# An antibody Fv against small, acid-soluble spore protein I

The target was small, acid-soluble spore protein I from Paenibacillaceae.

Target sequence: MNTIDLRQAIITRVKDKSNEELTDIIQDSIGSDERALPGLGVLFEMIWQDSSASDQSRMVNSLHQHLHTDSGAPESGLGHS

Starting antibody Fv: VH: QVQLQQSGGGLVQPGGSMKIFCAASGFKRKLSNMDWVRQSPEKGLEWVAEIFNGLGENETYYAESVKGRFTITRDDSKSRMSLQMNSLRAEDTGIYYCSGSRNYREYWGQGTTVTVSS VL: DIQLTQTPLSLPVSLGDQASISCRSSQSIDPFIIGSGLHWYLQKPGQSPKLLIYKFSNRASGVPDRFSGSGSGTDFTLKISSVEAEDLGVYFCSQTQGLRTFGGGTKLEIK

Co-folded model of the target and the binder:
Amino acid sequence: MNTIDLRQAIITRVKDKSNEELTDIIQDSIGSDERALPGLGVLFEMIWQDSSASDQSRMVNSLHQHLHTDSGAPESGLGHS
Amino acid sequence: QVQLQQSGGGLVQPGGSMKIFCAASGFKRKLSNMDWVRQSPEKGLEWVAEIFNGLGENETYYAESVKGRFTITRDDSKSRMSLQMNSLRAEDTGIYYCSGSRNYREYWGQGTTVTVSS
Amino acid sequence: DIQLTQTPLSLPVSLGDQASISCRSSQSIDPFIIGSGLHWYLQKPGQSPKLLIYKFSNRASGVPDRFSGSGSGTDFTLKISSVEAEDLGVYFCSQTQGLRTFGGGTKLEIK
């Protein structure tokens, strides 16, 4: 049985990174190949687990807003298209 | 503005070695995956190798026909990808393109010809 | 390896005609496998290939809406609703479910 899993692989890749390096890694993953999505998911999971209930609510509200932006006007500065 | 510029290539004897390069310029962020694709009249377009940066670490993949002979590398500080080709054979002859992608846009270099002939 | 078979090999048209190019895969292309897709490229003489359609039906940036991709399973089609002179060249399909492979090409040319 394989004892290595995705969470451990991602944690190992990023555990020694500075805040600046983590920011670059996340930004580099946005719009990347789909192979980056599971890693982003692990990072989001870690962020979520260490977030307060109010921060979690803000993240959900932001996601809901993103999913329901359909006014026909392009959104500036959000990276949505 | 944004472009992939290739260099290297030329004539080499069977069994020889050659290194070809792909330099990226004008990009705001590095391309997460970069590939080599070659083209010949006999085989058409043929994928050769890929290097993918996943959360700061490179993963490499090779076509079976080149595995063990070719090595793809990237140097993000120089915005450059390379393909080291060893033990070259006549069937490796072709136009080699580099390509890379980001945000559902795909970029291709201009191509460089590698000719393996006595 | 997943083989891609394109038909026709050559497609002569008049400007303004609709053109339709078929690509058939040796295995079903599953859109739910990470990285999987069926893609279309145009290569003009002396140029590198350019991406037209990615992941079955999504037009790449700057590609006119006269180009459309469709299909699923093993049968895929690229349509050009009204051919313009700039559309001439060789069209390739490509898949990314397994090792990346390309079809043999379809030459679109004016009669």

The site on the target comprised helical residues from Leu6 to Val14 and from Asp24 to Ser29, a loop from Ile30 to Asp33, and further helical residues from Glu34 to Leu43. Numbering runs sequentially along each chain and follows no antibody scheme.

All structures and outcomes here were computational predictions, not experimental measurements. Each step altered the reference, meaning the best design up to that point, and was compared with it.

## Target Arg13 and the central loop

Step 1 put proline in place of heavy-chain Gly54 and leucine in place of heavy-chain Glu57. The pair was disfavored by the calculation and set aside. Gly54 had made a backbone hydrogen bond to target Arg13, whereas proline held no steady contact. Leucine still lay against Arg13 but, being uncharged, could not replace the glutamate's salt bridge. Either loss may have mattered.

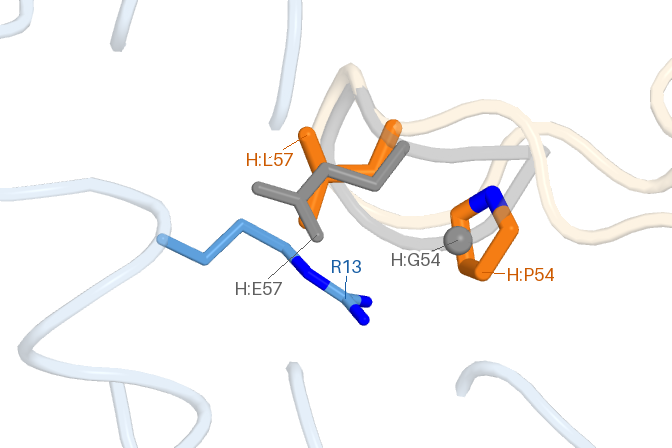
Heavy-chain proline in place of Gly54 and leucine in place of Glu57 near target Arg13, with old side chains gray, new ones orange and target residues blue. Here and below, any dashes link polar atoms that lie close in one sampled model; the description keeps to bonds found in a majority of the models.

In step 2, aspartate in place of heavy-chain Asn103 left the modelled interaction about the same, and the reference stood. Both residues bonded to target Gly31 backbone to backbone, a contact that does not directly involve the side chain.

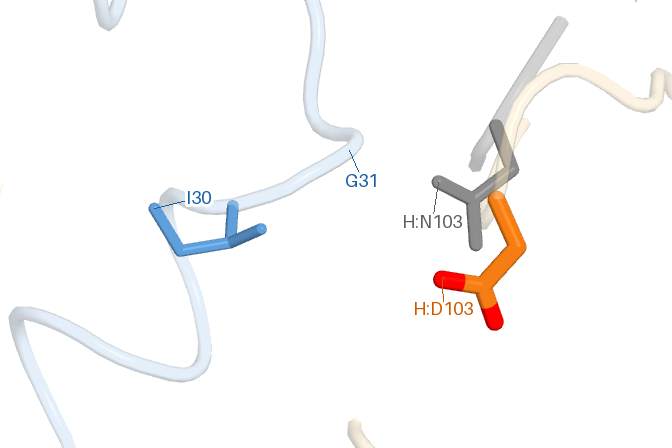
Aspartate in place of heavy-chain Asn103, beside target Ile30 and Gly31.

Step 3, proline in place of heavy-chain Asn33, was predicted to bind better and became the reference. Asparagine had only grazed target Asp33 and Arg35, while the proline ring rested against Asp33. This closer fit, perhaps with a stiffer CDR-H1, apparently outweighed the loss of packing between heavy-chain Ser32 and target Ser32.

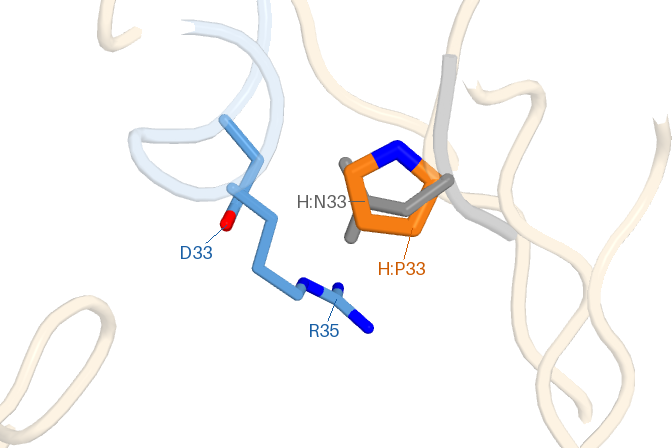
Proline in place of heavy-chain Asn33, with target Asp33 and Arg35.

## The target surface from Gln27 to Ala36

Step 4 combined threonine in place of heavy-chain Ser32 with leucine in place of heavy-chain Arg102. It was computed to be unfavorable and was dropped. Arg102 had lain against target Asp28 and hydrogen-bonded to the backbone of Asp28 and Ile30; leucine, whose side chain has no donors, made no lasting contact. Threonine lost the serine's backbone hydrogen bond to target Ser32. The antibody also shifted, taking heavy-chain Phe52 off target Ala36.

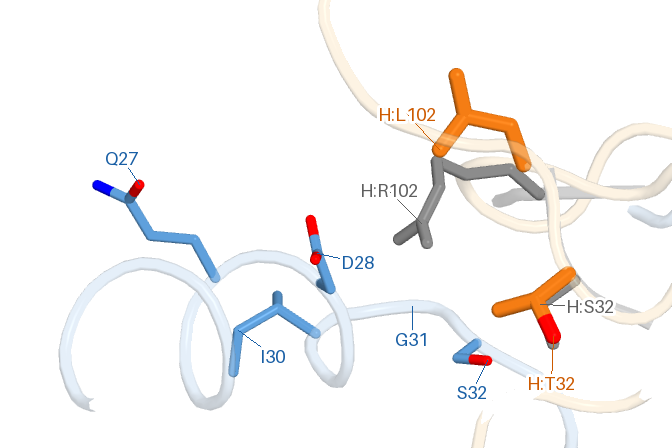
Heavy-chain leucine in place of Arg102 and threonine in place of Ser32, along target Gln27, Asp28 and Ile30 to Ser32.

With proline in place of heavy-chain Arg29 and lysine in place of heavy-chain Arg102, step 5 was predicted to bind far worse and was discarded. Arg29 had supplied a hydrogen bond to target Gln27 and a salt bridge to target Asp28. Proline can offer neither, and lysine keeps arginine's charge without its broad bonding group. The variant could not be placed reliably, so its contacts were unknown.

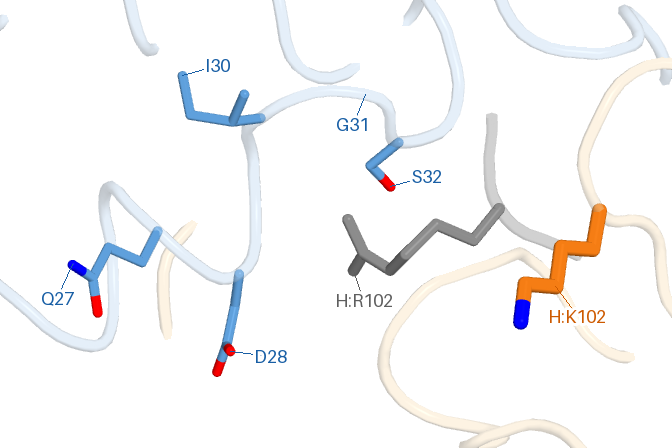
Lysine in place of heavy-chain Arg102, near target Gln27, Asp28 and Ile30.

Step 6 introduced tyrosine in place of heavy-chain Lys28 and isoleucine in place of heavy-chain Phe52. The modelled interaction got weaker, and neither was kept. Position 28 had no steady contact before or after. Phe52 had covered target Asp33, Arg35 and Ala36, but the smaller isoleucine missed Ala36. As the antibody moved, heavy-chain Leu55 also left target Ile10.

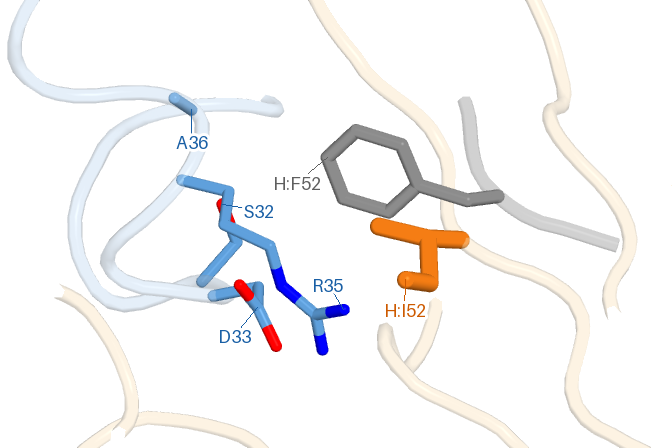
Isoleucine in place of heavy-chain Phe52, with target Asp33, Arg35 and Ala36.

## The target helices and their charged neighbors

In step 7, isoleucine in place of heavy-chain Leu55 and alanine in place of light-chain Gly35 were favored by the calculation, and both entered the reference. In a shifted pose, isoleucine kept target Ile10 and Gly39 and exchanged Ile25 for Leu40. Alanine preserved the backbone hydrogen bond to target Glu34 and added packing against Arg35. Better nonpolar fit at either position could explain the gain.

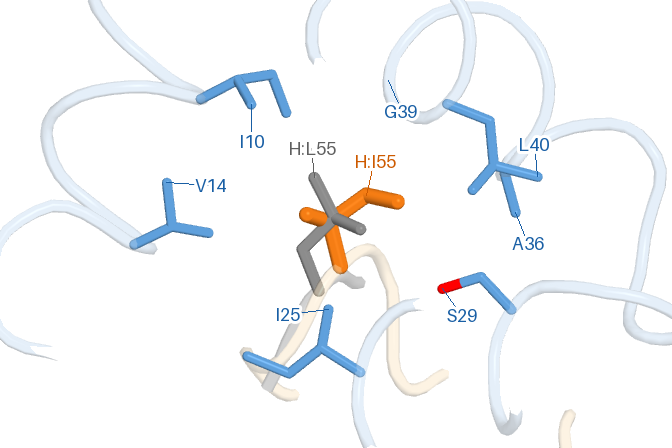
Isoleucine in place of heavy-chain Leu55, among target Ile10, Ile25, Gly39 and Leu40.

Step 8, tyrosine in place of heavy-chain Gly56, was strongly disfavored by the calculation and was not retained. Glycine had scarcely reached target Ile25. Tyrosine met target Ala9 and made a backbone hydrogen bond to Arg13, but heavy-chain Glu57 and Glu59 both lost their salt bridges to that arginine. The new contacts seem to have been poor compensation for the charge pairing.

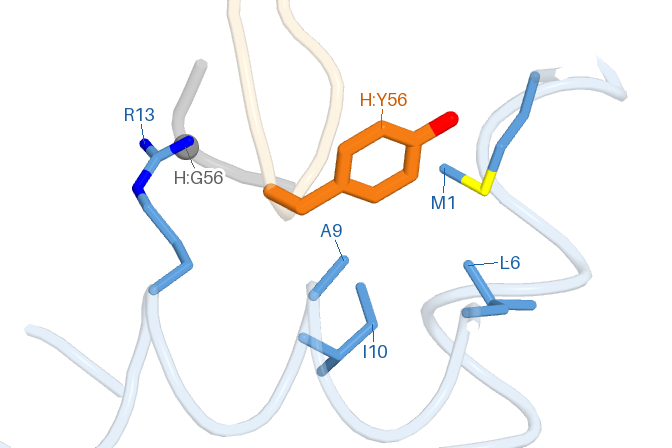
Tyrosine in place of heavy-chain Gly56 near target Ala9, Ile10 and Arg13, with the old binder laid onto the new pose.

Threonine in place of heavy-chain Arg29, in step 9, made the modelled interaction much weaker and was rejected. No dependable pose emerged. Threonine is short and neutral, so the likely cause was removal of the arginine's reach to target Gln27 and its salt bridge to Asp28. Unlike step 5, this step isolated the position.

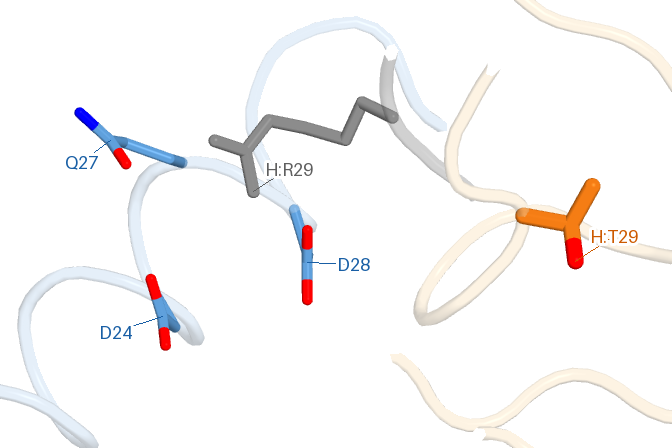
Threonine in place of heavy-chain Arg29 near target Asp24, Gln27 and Asp28, with the variant laid onto the earlier pose.

Step 10 paired glutamine in place of heavy-chain Phe52 with lysine in place of light-chain Ala35. It was computed to be highly unfavorable, and the reference stood. The complex was too uncertain to assign contacts. Glutamine removed the ring that had covered target Asp33, Arg35 and Ala36, while lysine may have crowded or repelled target Arg35.

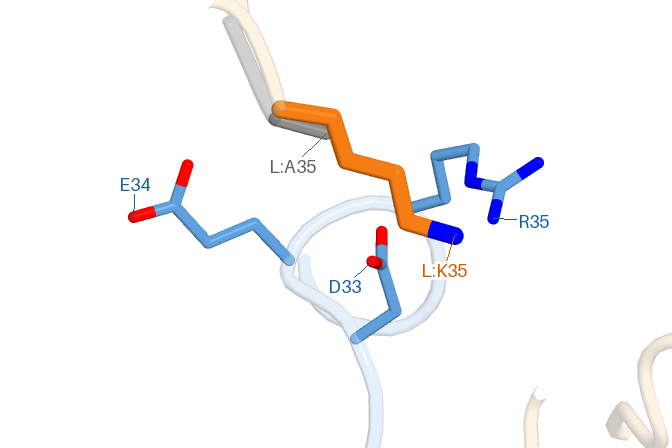
Lysine in place of light-chain Ala35 near target Asp33, Glu34 and Arg35, with the variant laid onto the earlier pose.

Step 11, with asparagine in place of heavy-chain Phe52 and isoleucine in place of heavy-chain Glu59, was predicted to bind much worse and was abandoned. Asparagine only brushed target Asp33 and Arg35, and isoleucine hardly met target Arg13, where glutamate had formed a salt bridge. Heavy-chain Ser32 also lost its hydrogen bond to target Ser32.

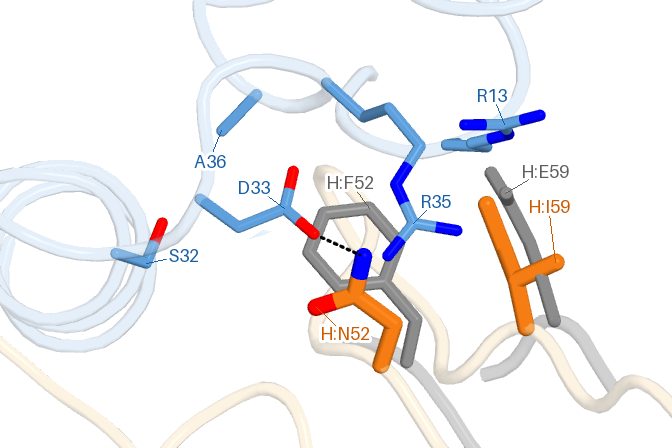
Heavy-chain asparagine in place of Phe52 and isoleucine in place of Glu59, with target Arg13, Asp33, Arg35 and Ala36.

## The face around target Arg35 and Gly39

Step 12 placed tyrosine in place of both heavy-chain Gly54 and heavy-chain Ser101. The modelled interaction got stronger, making this the reference. Tyr54 kept the backbone hydrogen bond to target Arg13, spread across Ile10, Arg35, Ala36 and Gly39, and hydrogen-bonded to the Gly39 backbone. Tyr101 lay against target Ser32, where serine had made no steady contact, and heavy-chain Ile55 now reached target Leu43. The rings probably filled vacant space, though their contributions were not separated.

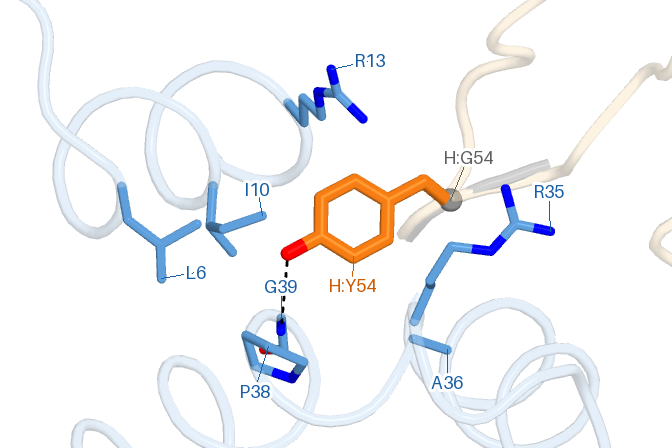
Tyrosine in place of heavy-chain Gly54, among target Ile10, Arg13, Arg35, Ala36 and Gly39.

In step 13, glutamine in place of heavy-chain Phe52 and serine in place of heavy-chain Gly56 were heavily disfavored by the calculation and went no further. Glutamine hydrogen-bonded to target Asp33 and still touched Arg35, but gave up Ala36. Serine formed hydrogen bonds with target Arg13 and the Arg35 backbone. The pose moved, however, and heavy-chain Tyr54 came off Arg35. Added polar bonds apparently did not repay the lost aromatic packing.

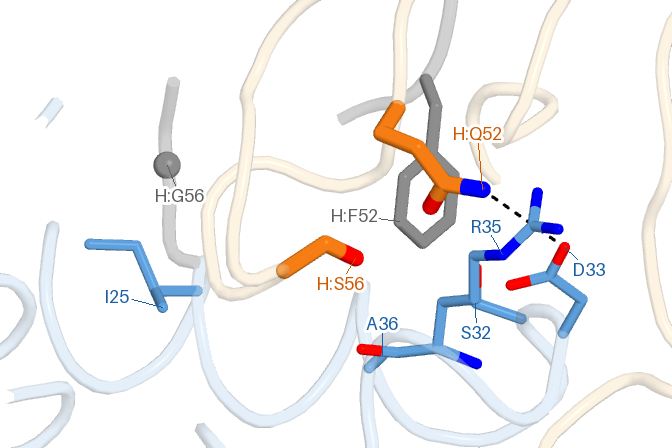
Heavy-chain glutamine in place of Phe52 and serine in place of Gly56, with target Asp33, Arg35 and Ala36.

Step 14, leucine in place of light-chain Ile34, was computed to be roughly neutral and was not adopted. Both isomers lay against target Glu34 and Arg35. Leucine also reached Pro38, without evident benefit.

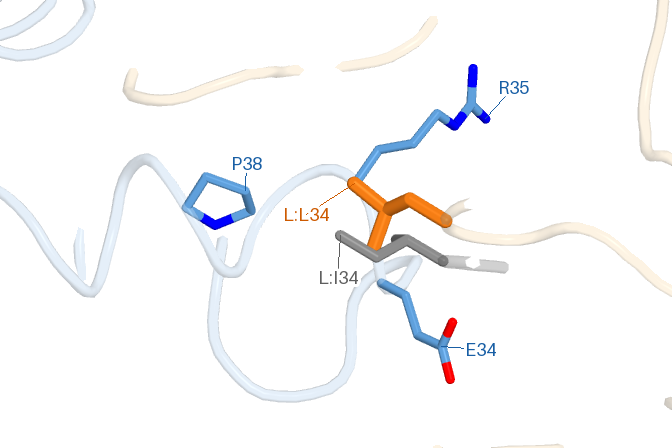
Leucine in place of light-chain Ile34, beside target Glu34, Arg35 and Pro38.

With threonine in place of heavy-chain Phe52, step 15 was predicted to bind far worse, so phenylalanine stayed. Threonine lost target Asp33 and Ala36 and only skimmed Arg35, and the antibody shifted, bringing light-chain Ile34 against target Pro38. This lone change suggested that losing the large, flat ring had also contributed to the earlier outcomes at position 52.

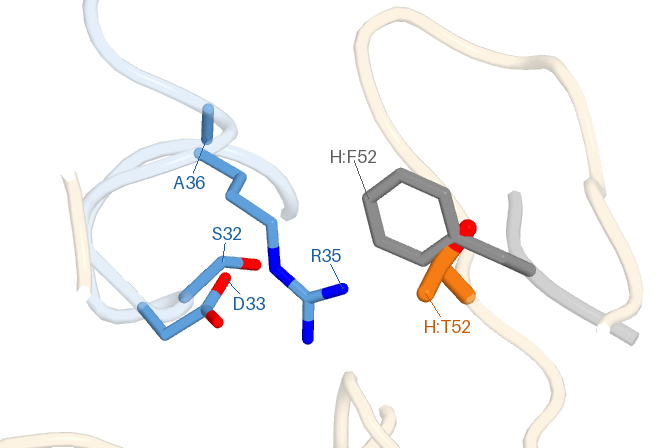
Threonine in place of heavy-chain Phe52, with target Asp33, Arg35 and Ala36.

## CDR-H3 and its neighbors along target Asp28 to Gly31

Step 16 tried tyrosine in place of heavy-chain Arg29 and methionine in place of heavy-chain Arg102. The calculation disfavored the pair, leaving the reference unchanged. Tyrosine still lay against target Gln27 but lost the hydrogen bond to it and the salt bridge to Asp28. Methionine gave up the bonds to the target backbone and merely grazed Gly31. Heavy-chain Tyr104 gained packing and a backbone hydrogen bond at Gly31, evidently too little to compensate.

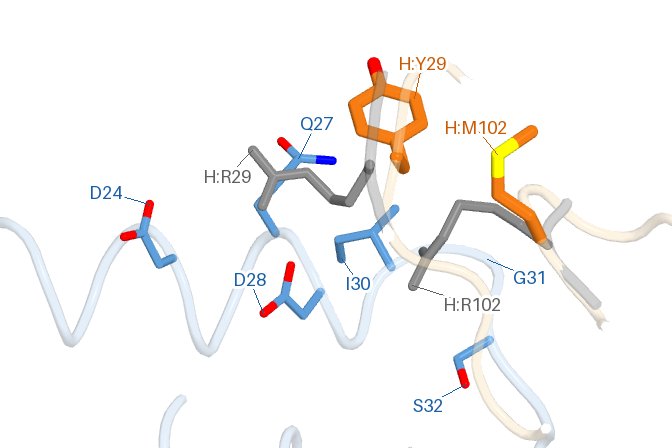
Heavy-chain tyrosine in place of Arg29 and methionine in place of Arg102, along target Gln27, Asp28, Ile30 and Gly31.

Proline in place of heavy-chain Ile55 and histidine in place of heavy-chain Arg102 made step 17 markedly unfavorable in the calculation, and it was discarded. Proline kept target Ile10 and Gly39 and gained Ile25, but lost Leu40 and Leu43. Histidine, shorter than arginine, made only slight contact with target Gly31, which heavy-chain Tyr104 again engaged. In the altered pose, heavy-chain Tyr54 traded its hydrogen bond to target Arg13 for packing and left Arg35 and Ala36.

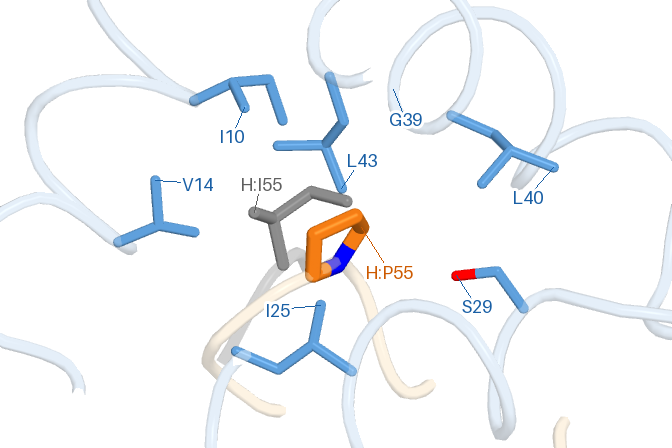
Proline in place of heavy-chain Ile55, among target Ile10, Ile25, Gly39, Leu40 and Leu43.

Step 18 used glycine in place of heavy-chain Asn53 and valine in place of heavy-chain Arg102. The modelled interaction weakened, and the changes were dropped. Glycine lost a marginal contact with target Asp28, and valine lost the arginine's hydrogen bonds, hardly reaching Gly31. Heavy-chain Tyr104 took up Gly31 once more, but the shift cost heavy-chain Lys30 its salt bridge to Asp28 and moved heavy-chain Ile55 from target Leu40 toward Ile25.

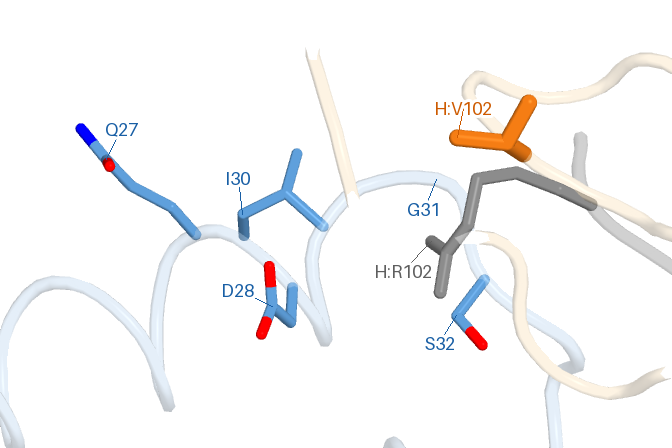
Valine in place of heavy-chain Arg102, near target Asp28, Ile30 and Gly31.

## The complete interface

The best design was the reference from step 12, predicted to bind far better than the start and modelled with a confident interface. It carried heavy-chain Pro33, Tyr54, Ile55 and Tyr101 and light-chain Ala35.

Final antibody Fv: VH: QVQLQQSGGGLVQPGGSMKIFCAASGFKRKLSPMDWVRQSPEKGLEWVAEIFNYIGENETYYAESVKGRFTITRDDSKSRMSLQMNSLRAEDTGIYYCSGYRNYREYWGQGTTVTVSS VL: DIQLTQTPLSLPVSLGDQASISCRSSQSIDPFIIASGLHWYLQKPGQSPKLLIYKFSNRASGVPDRFSGSGSGTDFTLKISSVEAEDLGVYFCSQTQGLRTFGGGTKLEIK

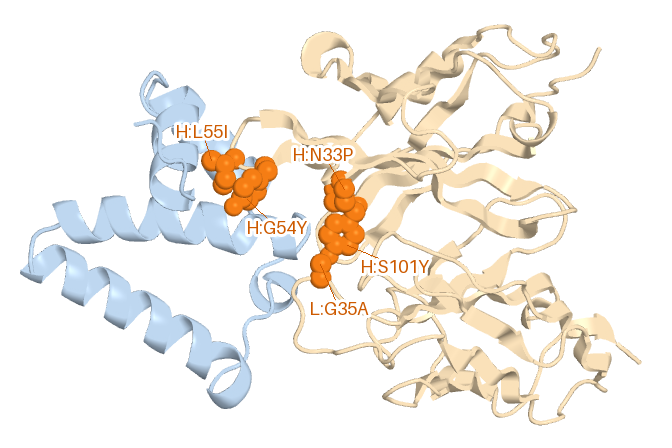
The final complex, with the target pale blue, the binder pale orange and side chains differing from the start as orange spheres.

## What the target wants from a binder

The predictions favored a nonpolar center: an aromatic ring at heavy-chain 52 over target Asp33, Arg35 and Ala36, and proline at heavy-chain 33 against Asp33. Heavy-chain Tyr54 and Ile55 extended it across target Ile10, Gly39, Leu40 and Leu43. Those two, like heavy-chain Tyr101 and light-chain Ala35, were favored only as members of pairs.

Around this center, the predictions favored complementary charge: arginine at heavy-chain 29 for target Gln27 and Asp28, and glutamates at heavy-chain 57 and 59 for target Arg13. Arginine at heavy-chain 102 bonded to the target backbone, and every variant lacking it fared worse, although it was never changed alone. Salt bridges from heavy-chain Glu50 to target Arg35 and light-chain Lys55 to target Glu34 persisted but went untested.

Heavy-chain 103 and light-chain 34 tolerated conservative changes. The calculation argued against smaller or polar side chains at heavy-chain 52, a bulky ring at heavy-chain 56, and new contacts gained at the expense of the salt bridges to target Arg13 and Asp28.